Student: Which surface of the target does this nanobody cover? The target is a bacterial DUF3791 domain-containing protein, and these are the sequences.

Target: MDKKLIRYTVACVNEFAANKSLTEKQAFYYLCNHGAMDFLVEFYDVEHTLSFEDAINDLTLVSQQNGGKIQ

Starting nanobody: QVQLQESGGGLVQAGGSLRLSCAASGYTISTYNMGWYRQAPGKEREFVAAISTNGRTGYADSVKGRFTISRDNAKNTVYLQMNSLKPEDTAVYYCAALRGFIGRADYWGQGTQVTVSS

A model of the two together, with the target as the first chain:
Amino acid sequence: MDKKLIRYTVACVNEFAANKSLTEKQAFYYLCNHGAMDFLVEFYDVEHTLSFEDAINDLTLVSQQNGGKIQ
Amino acid sequence: QVQLQESGGGLVQAGGSLRLSCAASGYTISTYNMGWYRQAPGKEREFVAAISTNGRTGYADSVKGRFTISRDNAKNTVYLQMNSLKPEDTAVYYCAALRGFIGRADYWGQGTQVTVSS
Repeated sequence: MDKKLIRYTVACVNEFAANKSLTEKQAFYYLCNHGAMDFLVEFYDVEHTLSFEDAINDLTLVSQQNGGKIQ
Repeated sequence: QVQLQESGGGLVQAGGSLRLSCAASGYTISTYNMGWYRQAPGKEREFVAAISTNGRTGYADSVKGRFTISRDNAKNTVYLQMNSLKPEDTAVYYCAALRGFIGRADYWGQGTQVTVSS
């Protein structure tokens, strides 16, 4: 697994947690359970070029499409 | 002022094909991720397809393998090739200039109706 990909996914989990007032563990499980982690890995080549604000909006929408309730 | 104008919608029988176009004016699409969304009556607007500035594409599961998004930066235009159409594809289709990849749009088109009869 690419070190840059791992580093970016950890950064996104931490930023999502801060943005949504979750613990990092809560954010990780939420994103995994709603397909957002898979999305982030699949589309890393696009997502890492975005601001964290825009990436978090993408993760929020993917999660909501898969039943997530966090806005 | 930025404007997006969709065209190419219409009535088509199930199994048929349509090609939507989205012409942009007032800005250059080469610097934006671009997308297509759709909204059926009584439903929320949903993601269909996106294409990044470097040509990476993403699709909703319901359209994978049937729809293809493309861009022609020289013509400042985005396309959606829709094949093997189903009645559930019936919707108003919107072009969008995106901030993220599938996320918030800065600009929306007015929409073009696609109706797929059984």

Tutor: It covers a mostly helical patch of aromatic, aliphatic and acidic side chains, using its CDR2 and CDR3 loops. All the structures and binding effects here come from computer prediction, not laboratory measurement. Numbering runs sequentially along each chain, without an antibody scheme. Every replacement is in the binder, and each mutant is compared with the baseline, the best design up to that point.

Student: What does G100R do in CDR3?

Tutor: It is predicted to be severely damaging. Gly100 lies just within reach of the target's Leu50, Asp54 and Asp58, and with arginine the nanobody has no reliable placement. A positive charge might seem suited to those aspartates, but there is probably too little room, or the loop needs glycine's flexibility.

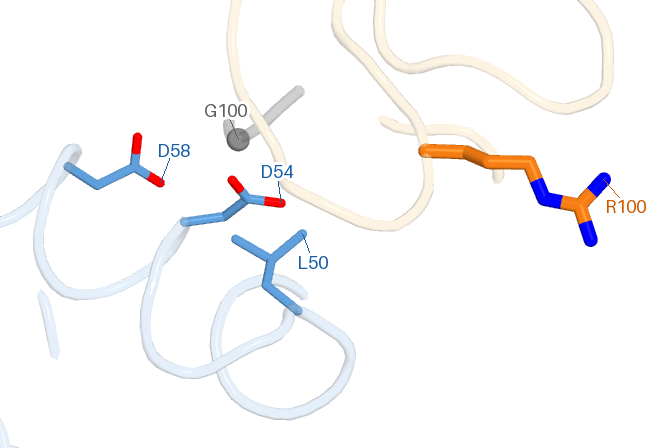
G100R overlaid on the baseline pose near target Leu50, Asp54 and Asp58, with the old side chain gray, the new one orange and target residues blue. Each close-up shows one of several predicted models, with close polar atoms joined by dashes; some don't hold up in repeat predictions, and the text doesn't count them.

Student: And R56K in CDR2?

Tutor: The modelled interaction gets weaker. Arg56 rests against the target's Phe43, Asp45 and Val46, forms a salt bridge with Asp45 and hydrogen-bonds to the backbone of Glu42. Lysine keeps only the Phe43 and Val46 contacts. Retaining the charge does not reproduce arginine's interactions, though that alone doesn't show they are essential.

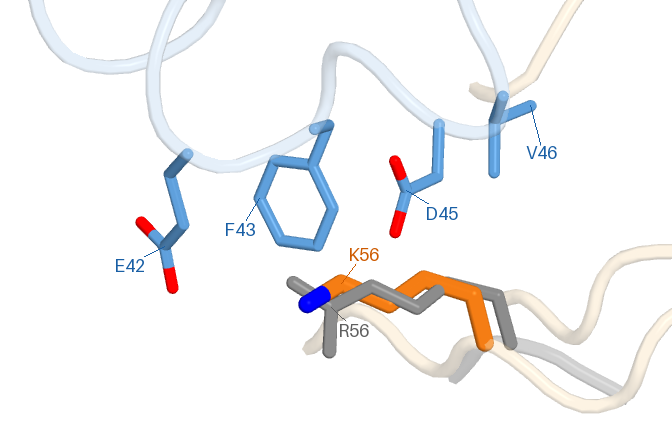
R56K with target Glu42, Phe43, Asp45 and Val46.

Student: What about G103W in CDR3?

Tutor: That mutant underperforms in silico. Gly103 hydrogen-bonds through its backbone to the target's Asp58. With tryptophan the predicted arrangement is uncertain, so I can only suggest that such a large ring system is hard to accommodate.

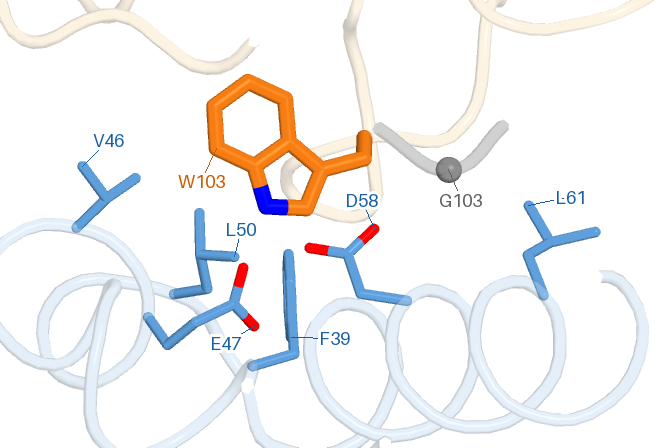
G103W overlaid on the baseline pose, with target residues including Phe39, Asp58 and Leu61.

Student: How does S52R+R99N fare?

Tutor: The modelled interaction gets much weaker. In the baseline, Ser52 of CDR2 touches the target's Val46, and Arg99 of CDR3 forms salt bridges with the target's Glu53 and Asp54. The mutant finds no dependable binding position. Crowding at 52 or lost charge at 99 could be responsible, and the pair cannot separate them.

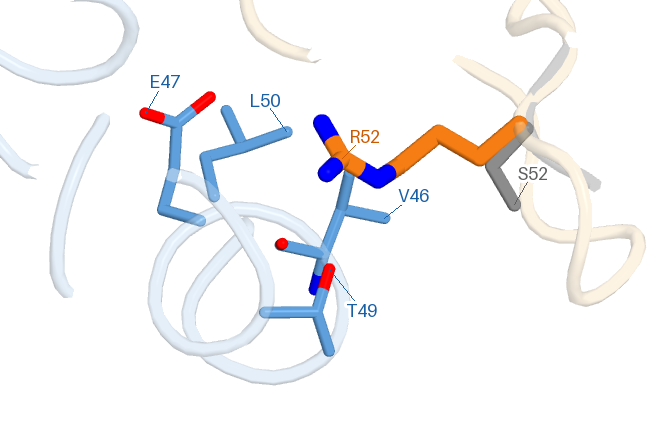
S52R overlaid on the baseline pose near target Val46, Glu47, Thr49 and Leu50.

Student: What happens with G58H in CDR2?

Tutor: It is predicted to be advantageous, and it joins the baseline. The binder's Gly58 only grazes the target's Phe43, whereas histidine lies against both Phe39 and Phe43, plausibly covering aromatic surface that glycine leaves open. Elsewhere, the binder's Asn54 gains a hydrogen bond to target Asp45, and its Ile102 loses contact with target Val62.

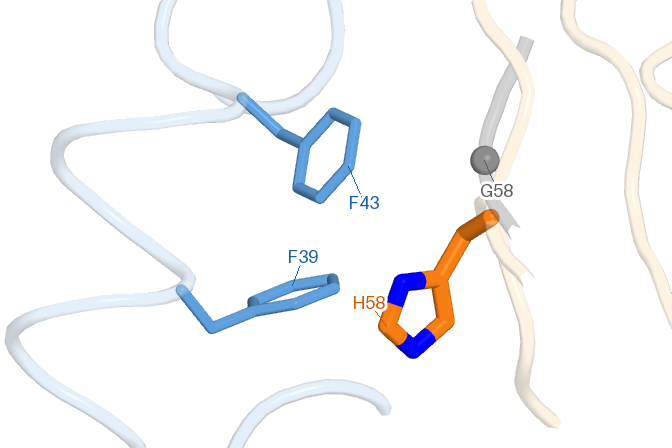
G58H with target Phe39 and Phe43.

Student: And F101V in CDR3?

Tutor: It underperforms badly in silico. Phe101 nestles against the target's Phe39, Phe43 and Val46 while its backbone hydrogen-bonds to target Asp58. No trustworthy complex emerges with valine, which is also hydrophobic but probably too short to span that patch.

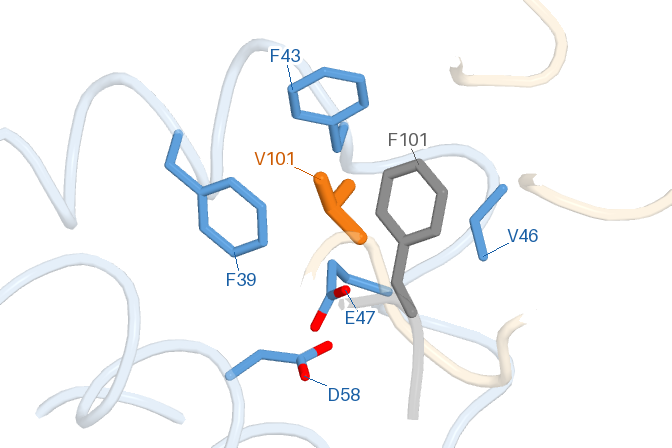
F101V with target Phe39, Phe43, Val46, Glu47 and Asp58.

Student: What does S52R+I102V give?

Tutor: A far weaker modelled interaction, with no reliable placement. Ser52 adjoins target Val46, while Ile102 in CDR3 touches the target's Phe39, Asp58 and Leu61 and bonds to Asp58 through its backbone. Arginine at 52 now appears in two damaging pairs, which makes its bulk a suspect without isolating it.

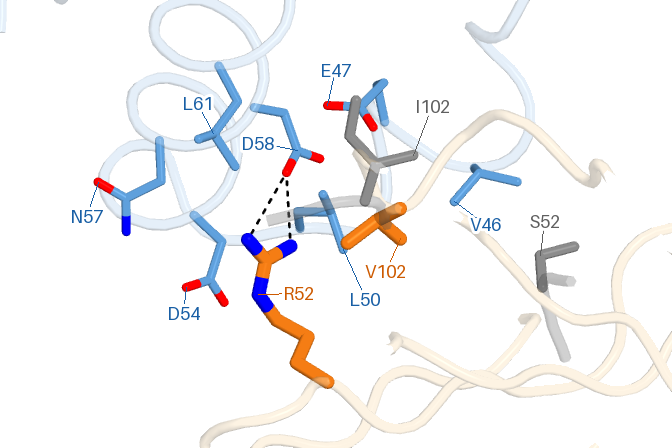
S52R+I102V with target residues including Val46, Asp58 and Leu61.

Student: What about S52A+R104G?

Tutor: This mutant outperforms by a wide margin in silico, and both replacements enter the baseline. Ala52 keeps serine's contact with target Val46. In CDR3, Arg104 leans on the target's Asn57, which glycine only brushes. Alanine may suit a nonpolar neighbor better, and glycine may let the loop settle, but no new contact explains the gain and neither replacement can take the credit alone.

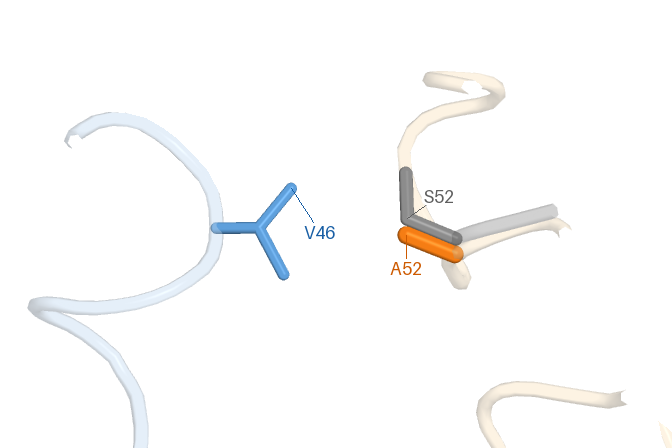
S52A with target Val46.

Student: How about I102L+G103L?

Tutor: The pair is predicted to be highly damaging. Leu102 keeps isoleucine's contacts with target Phe39, Asp58 and Leu61, and both positions keep their backbone bonds to Asp58. Leu103 adds contact with the target's Asn57 and Leu61, and the binder's framework Phe47 also reaches Leu61. The contacts don't explain the loss, and they show that touching more of the target need not help.

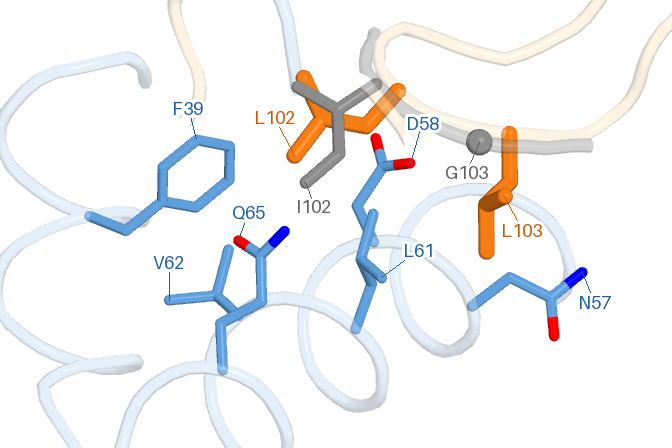
I102L+G103L with target residues including Phe39, Asn57, Asp58 and Leu61.

Student: And G100V+G104D?

Tutor: The modelled interaction gets dramatically weaker, and the binding position becomes uncertain. Gly100 skims the target's Leu50, Asp54 and Asp58, and Gly104 skims its Asn57. Valine could crowd the loop, as arginine at 100 may, while aspartate brings negative charge toward an acidic surface. Either or both could matter.

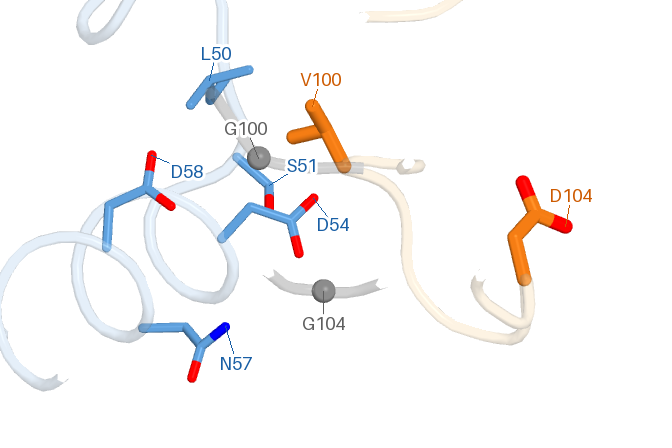
G100V+G104D overlaid on the baseline pose near target Leu50, Ser51, Asp54, Asn57 and Asp58.

Student: What comes of R56F+T57S in CDR2?

Tutor: It underperforms heavily in silico. Phe56 still meets the target's Phe43, Asp45 and Val46, but lacks arginine's salt bridge and its bond to the Glu42 backbone. Ser57, like threonine, hardly reaches Phe43. The binder's Asn54 loses its bond to Asp45, while its Arg99 gains packing against target Asp54. A nonpolar ring beside Asp45 may be unfavorable, though T57S could contribute too.

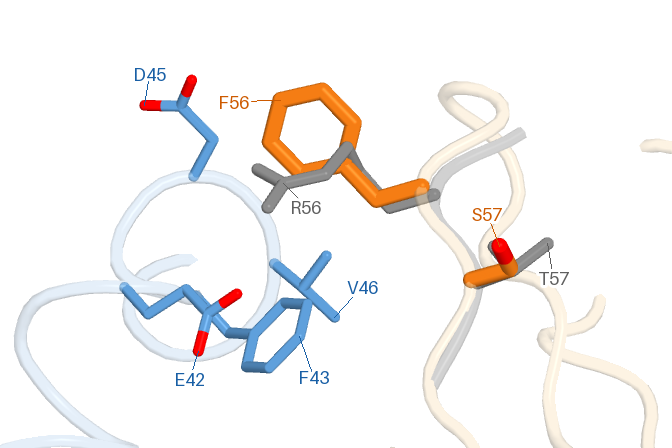
R56F+T57S with target Glu42, Phe43, Asp45 and Val46.

Student: What does R99Y do?

Tutor: It is predicted to be very damaging. In this baseline Arg99 forms a salt bridge with the target's Asp54, and with tyrosine no convincing complex appears. Neutral tyrosine cannot pair charges, so that bridge may help position CDR3. This also fits the result with S52R+R99N.

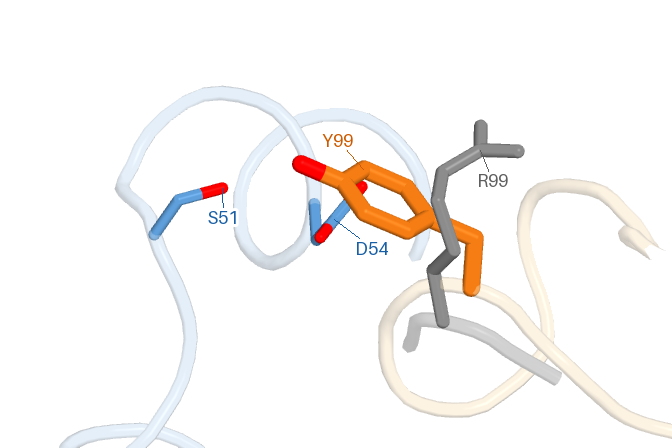
R99Y overlaid on the baseline pose near target Ser51 and Asp54.

Student: And G103H?

Tutor: It is predicted to be tolerated, with no clear gain, so glycine stays. Histidine preserves the backbone bond to target Asp58 and adds contact with the target's Asn57 and Leu61. There seems to be room for a side chain here, although simply occupying it earns little.

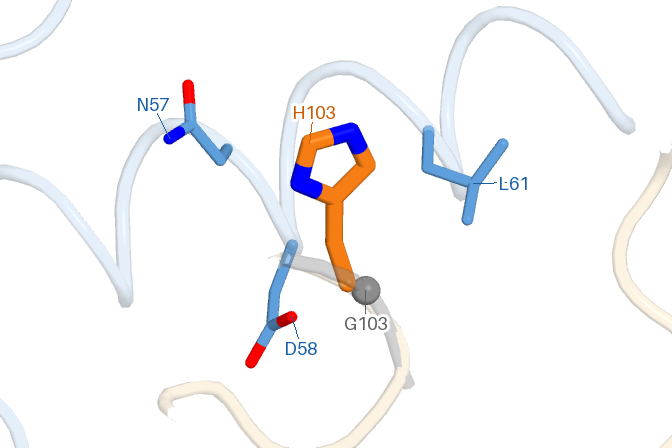
G103H with target Asn57, Asp58 and Leu61.

Student: How does F101Y compare?

Tutor: The modelled interaction gets far weaker. Tyrosine keeps the contacts with target Phe43 and Val46 and the backbone bond to target Asp58, but loses Phe39. The binder's Arg56 also stops packing against target Asp45. The added hydroxyl probably shifts the ring in a snug, nonpolar site. Taken with valine, this suggests a need for both the size and the nonpolar character of phenylalanine.

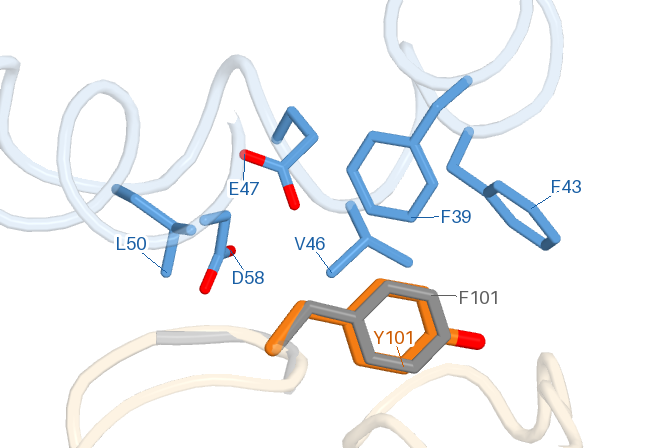
F101Y with target residues including Phe39, Phe43, Val46 and Asp58.

Student: What about G103S?

Tutor: It outperforms in silico and becomes part of the baseline. Serine keeps glycine's backbone bond to the target's Asp58, adds hydrogen bonds to that residue's side chain and backbone, and touches target Asn57. Its small hydroxyl-bearing side chain appears well placed for bonding that histidine and leucine don't provide.

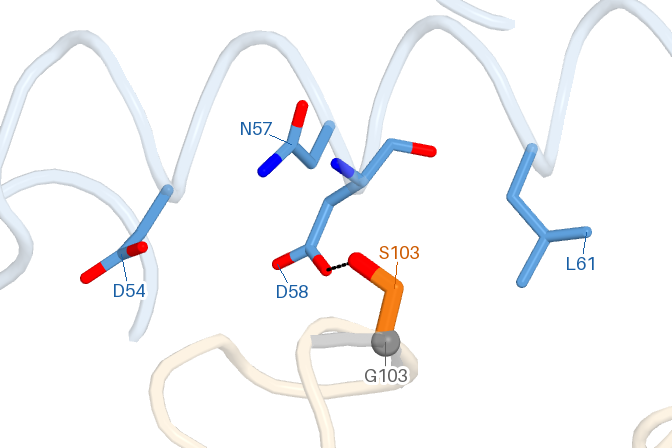
G103S with target Asp54, Asn57, Asp58 and Leu61.

Student: What is the effect of R56Q?

Tutor: The modelled interaction is about unchanged, and arginine stays. Glutamine holds on to the target's Phe43 and Val46 but gives up the Asp45 and Glu42 interactions, and the binder's Asn54 loses its bond to Asp45. The salt bridge therefore looks dispensable in this baseline.

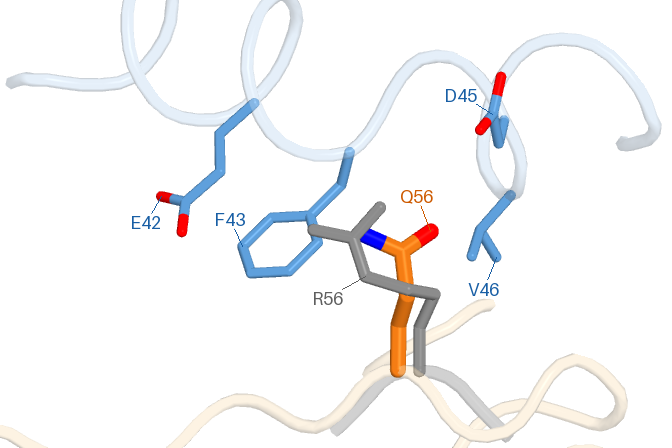
R56Q with target Glu42, Phe43, Asp45 and Val46.

Student: And R56N?

Tutor: That too is predicted to be tolerated, without displacing arginine. The shorter amide keeps the same target contacts, Phe43 and Val46, and the same bonds disappear. Lysine has those contacts as well yet underperforms, so contacts alone don't account for the difference. Lysine is judged against an earlier baseline, which may matter.

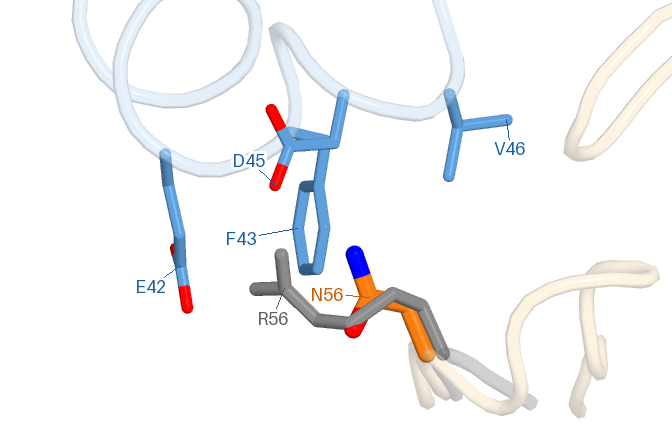
R56N with target Glu42, Phe43, Asp45 and Val46.

Student: What does I102V do by itself?

Tutor: It performs about level with the baseline in silico, and isoleucine is kept. Valine retains target Phe39 and Asp58, including the backbone bond. It loses target Leu61, which the binder's Ser103 now touches. This points toward arginine as the trouble in S52R+I102V, although the baselines differ.

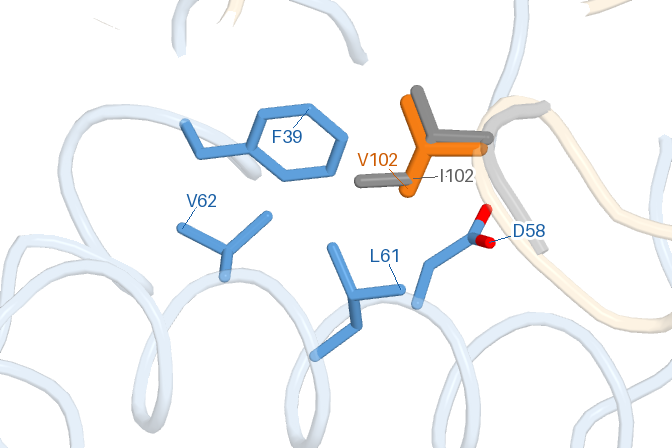
I102V with target Phe39, Asp58, Leu61 and Val62.

Student: And N54K in CDR2?

Tutor: It is predicted to be tolerated but brings no advantage, so asparagine remains. The binder's Asn54 hydrogen-bonds to target Asp45, whereas lysine makes no lasting contact with the target. That bond seems to contribute little, and a positive charge near an aspartate does not guarantee a salt bridge.

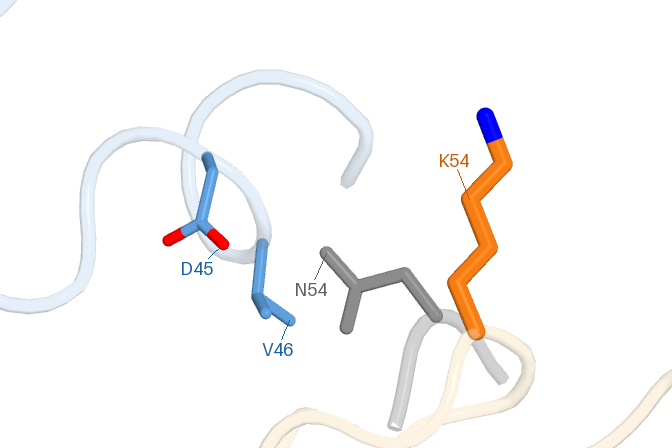
N54K with target Asp45 and Val46.

Student: Which design comes out best overall?

Tutor: The one carrying S52A+G58H+G103S+R104G. It far outperforms the starting nanobody in silico, and its interface is predicted with confidence.

Its sequence is: QVQLQESGGGLVQAGGSLRLSCAASGYTISTYNMGWYRQAPGKEREFVAAIATNGRTHYADSVKGRFTISRDNAKNTVYLQMNSLKPEDTAVYYCAALRGFISGADYWGQGTQVTVSS

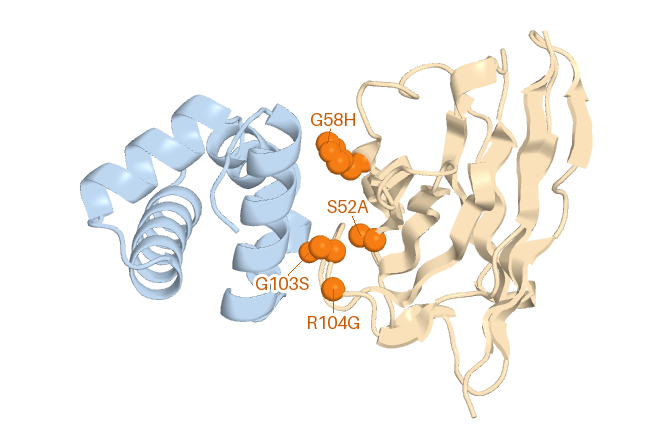
The whole final complex, with the target pale blue, the binder pale orange and side chains that differ from the start as orange spheres.

Student: So what does this target want from a binder?

Tutor: The predictions favor nonpolar and aromatic cover for the target's Phe39, Phe43 and Val46. That means phenylalanine at binder position 101, supported by histidine at 58 and isoleucine or valine at 102. On the neighboring acidic helix, they favor arginine at 99 facing target Asp54, and backbone bonds from 101 through 103 to target Asp58, reinforced by serine at 103.

They also favor keeping glycine at 100, and alanine at 52 together with glycine at 104. The edge near target Asp45 looks more forgiving: binder position 56 accepts arginine, glutamine or asparagine, and 54 accepts asparagine or lysine.

The predictions argue against valine or tyrosine at 101, tyrosine at 99, arginine at 100, tryptophan at 103 and lysine at 56. Arginine at 52, valine at 100, aspartate at 104, phenylalanine at 56 and leucines at 102 and 103 deserve caution, though the evidence comes only from paired replacements. Acidic as this surface is, the predictions favor a close fit and well-placed hydrogen bonds over simply adding positive charge.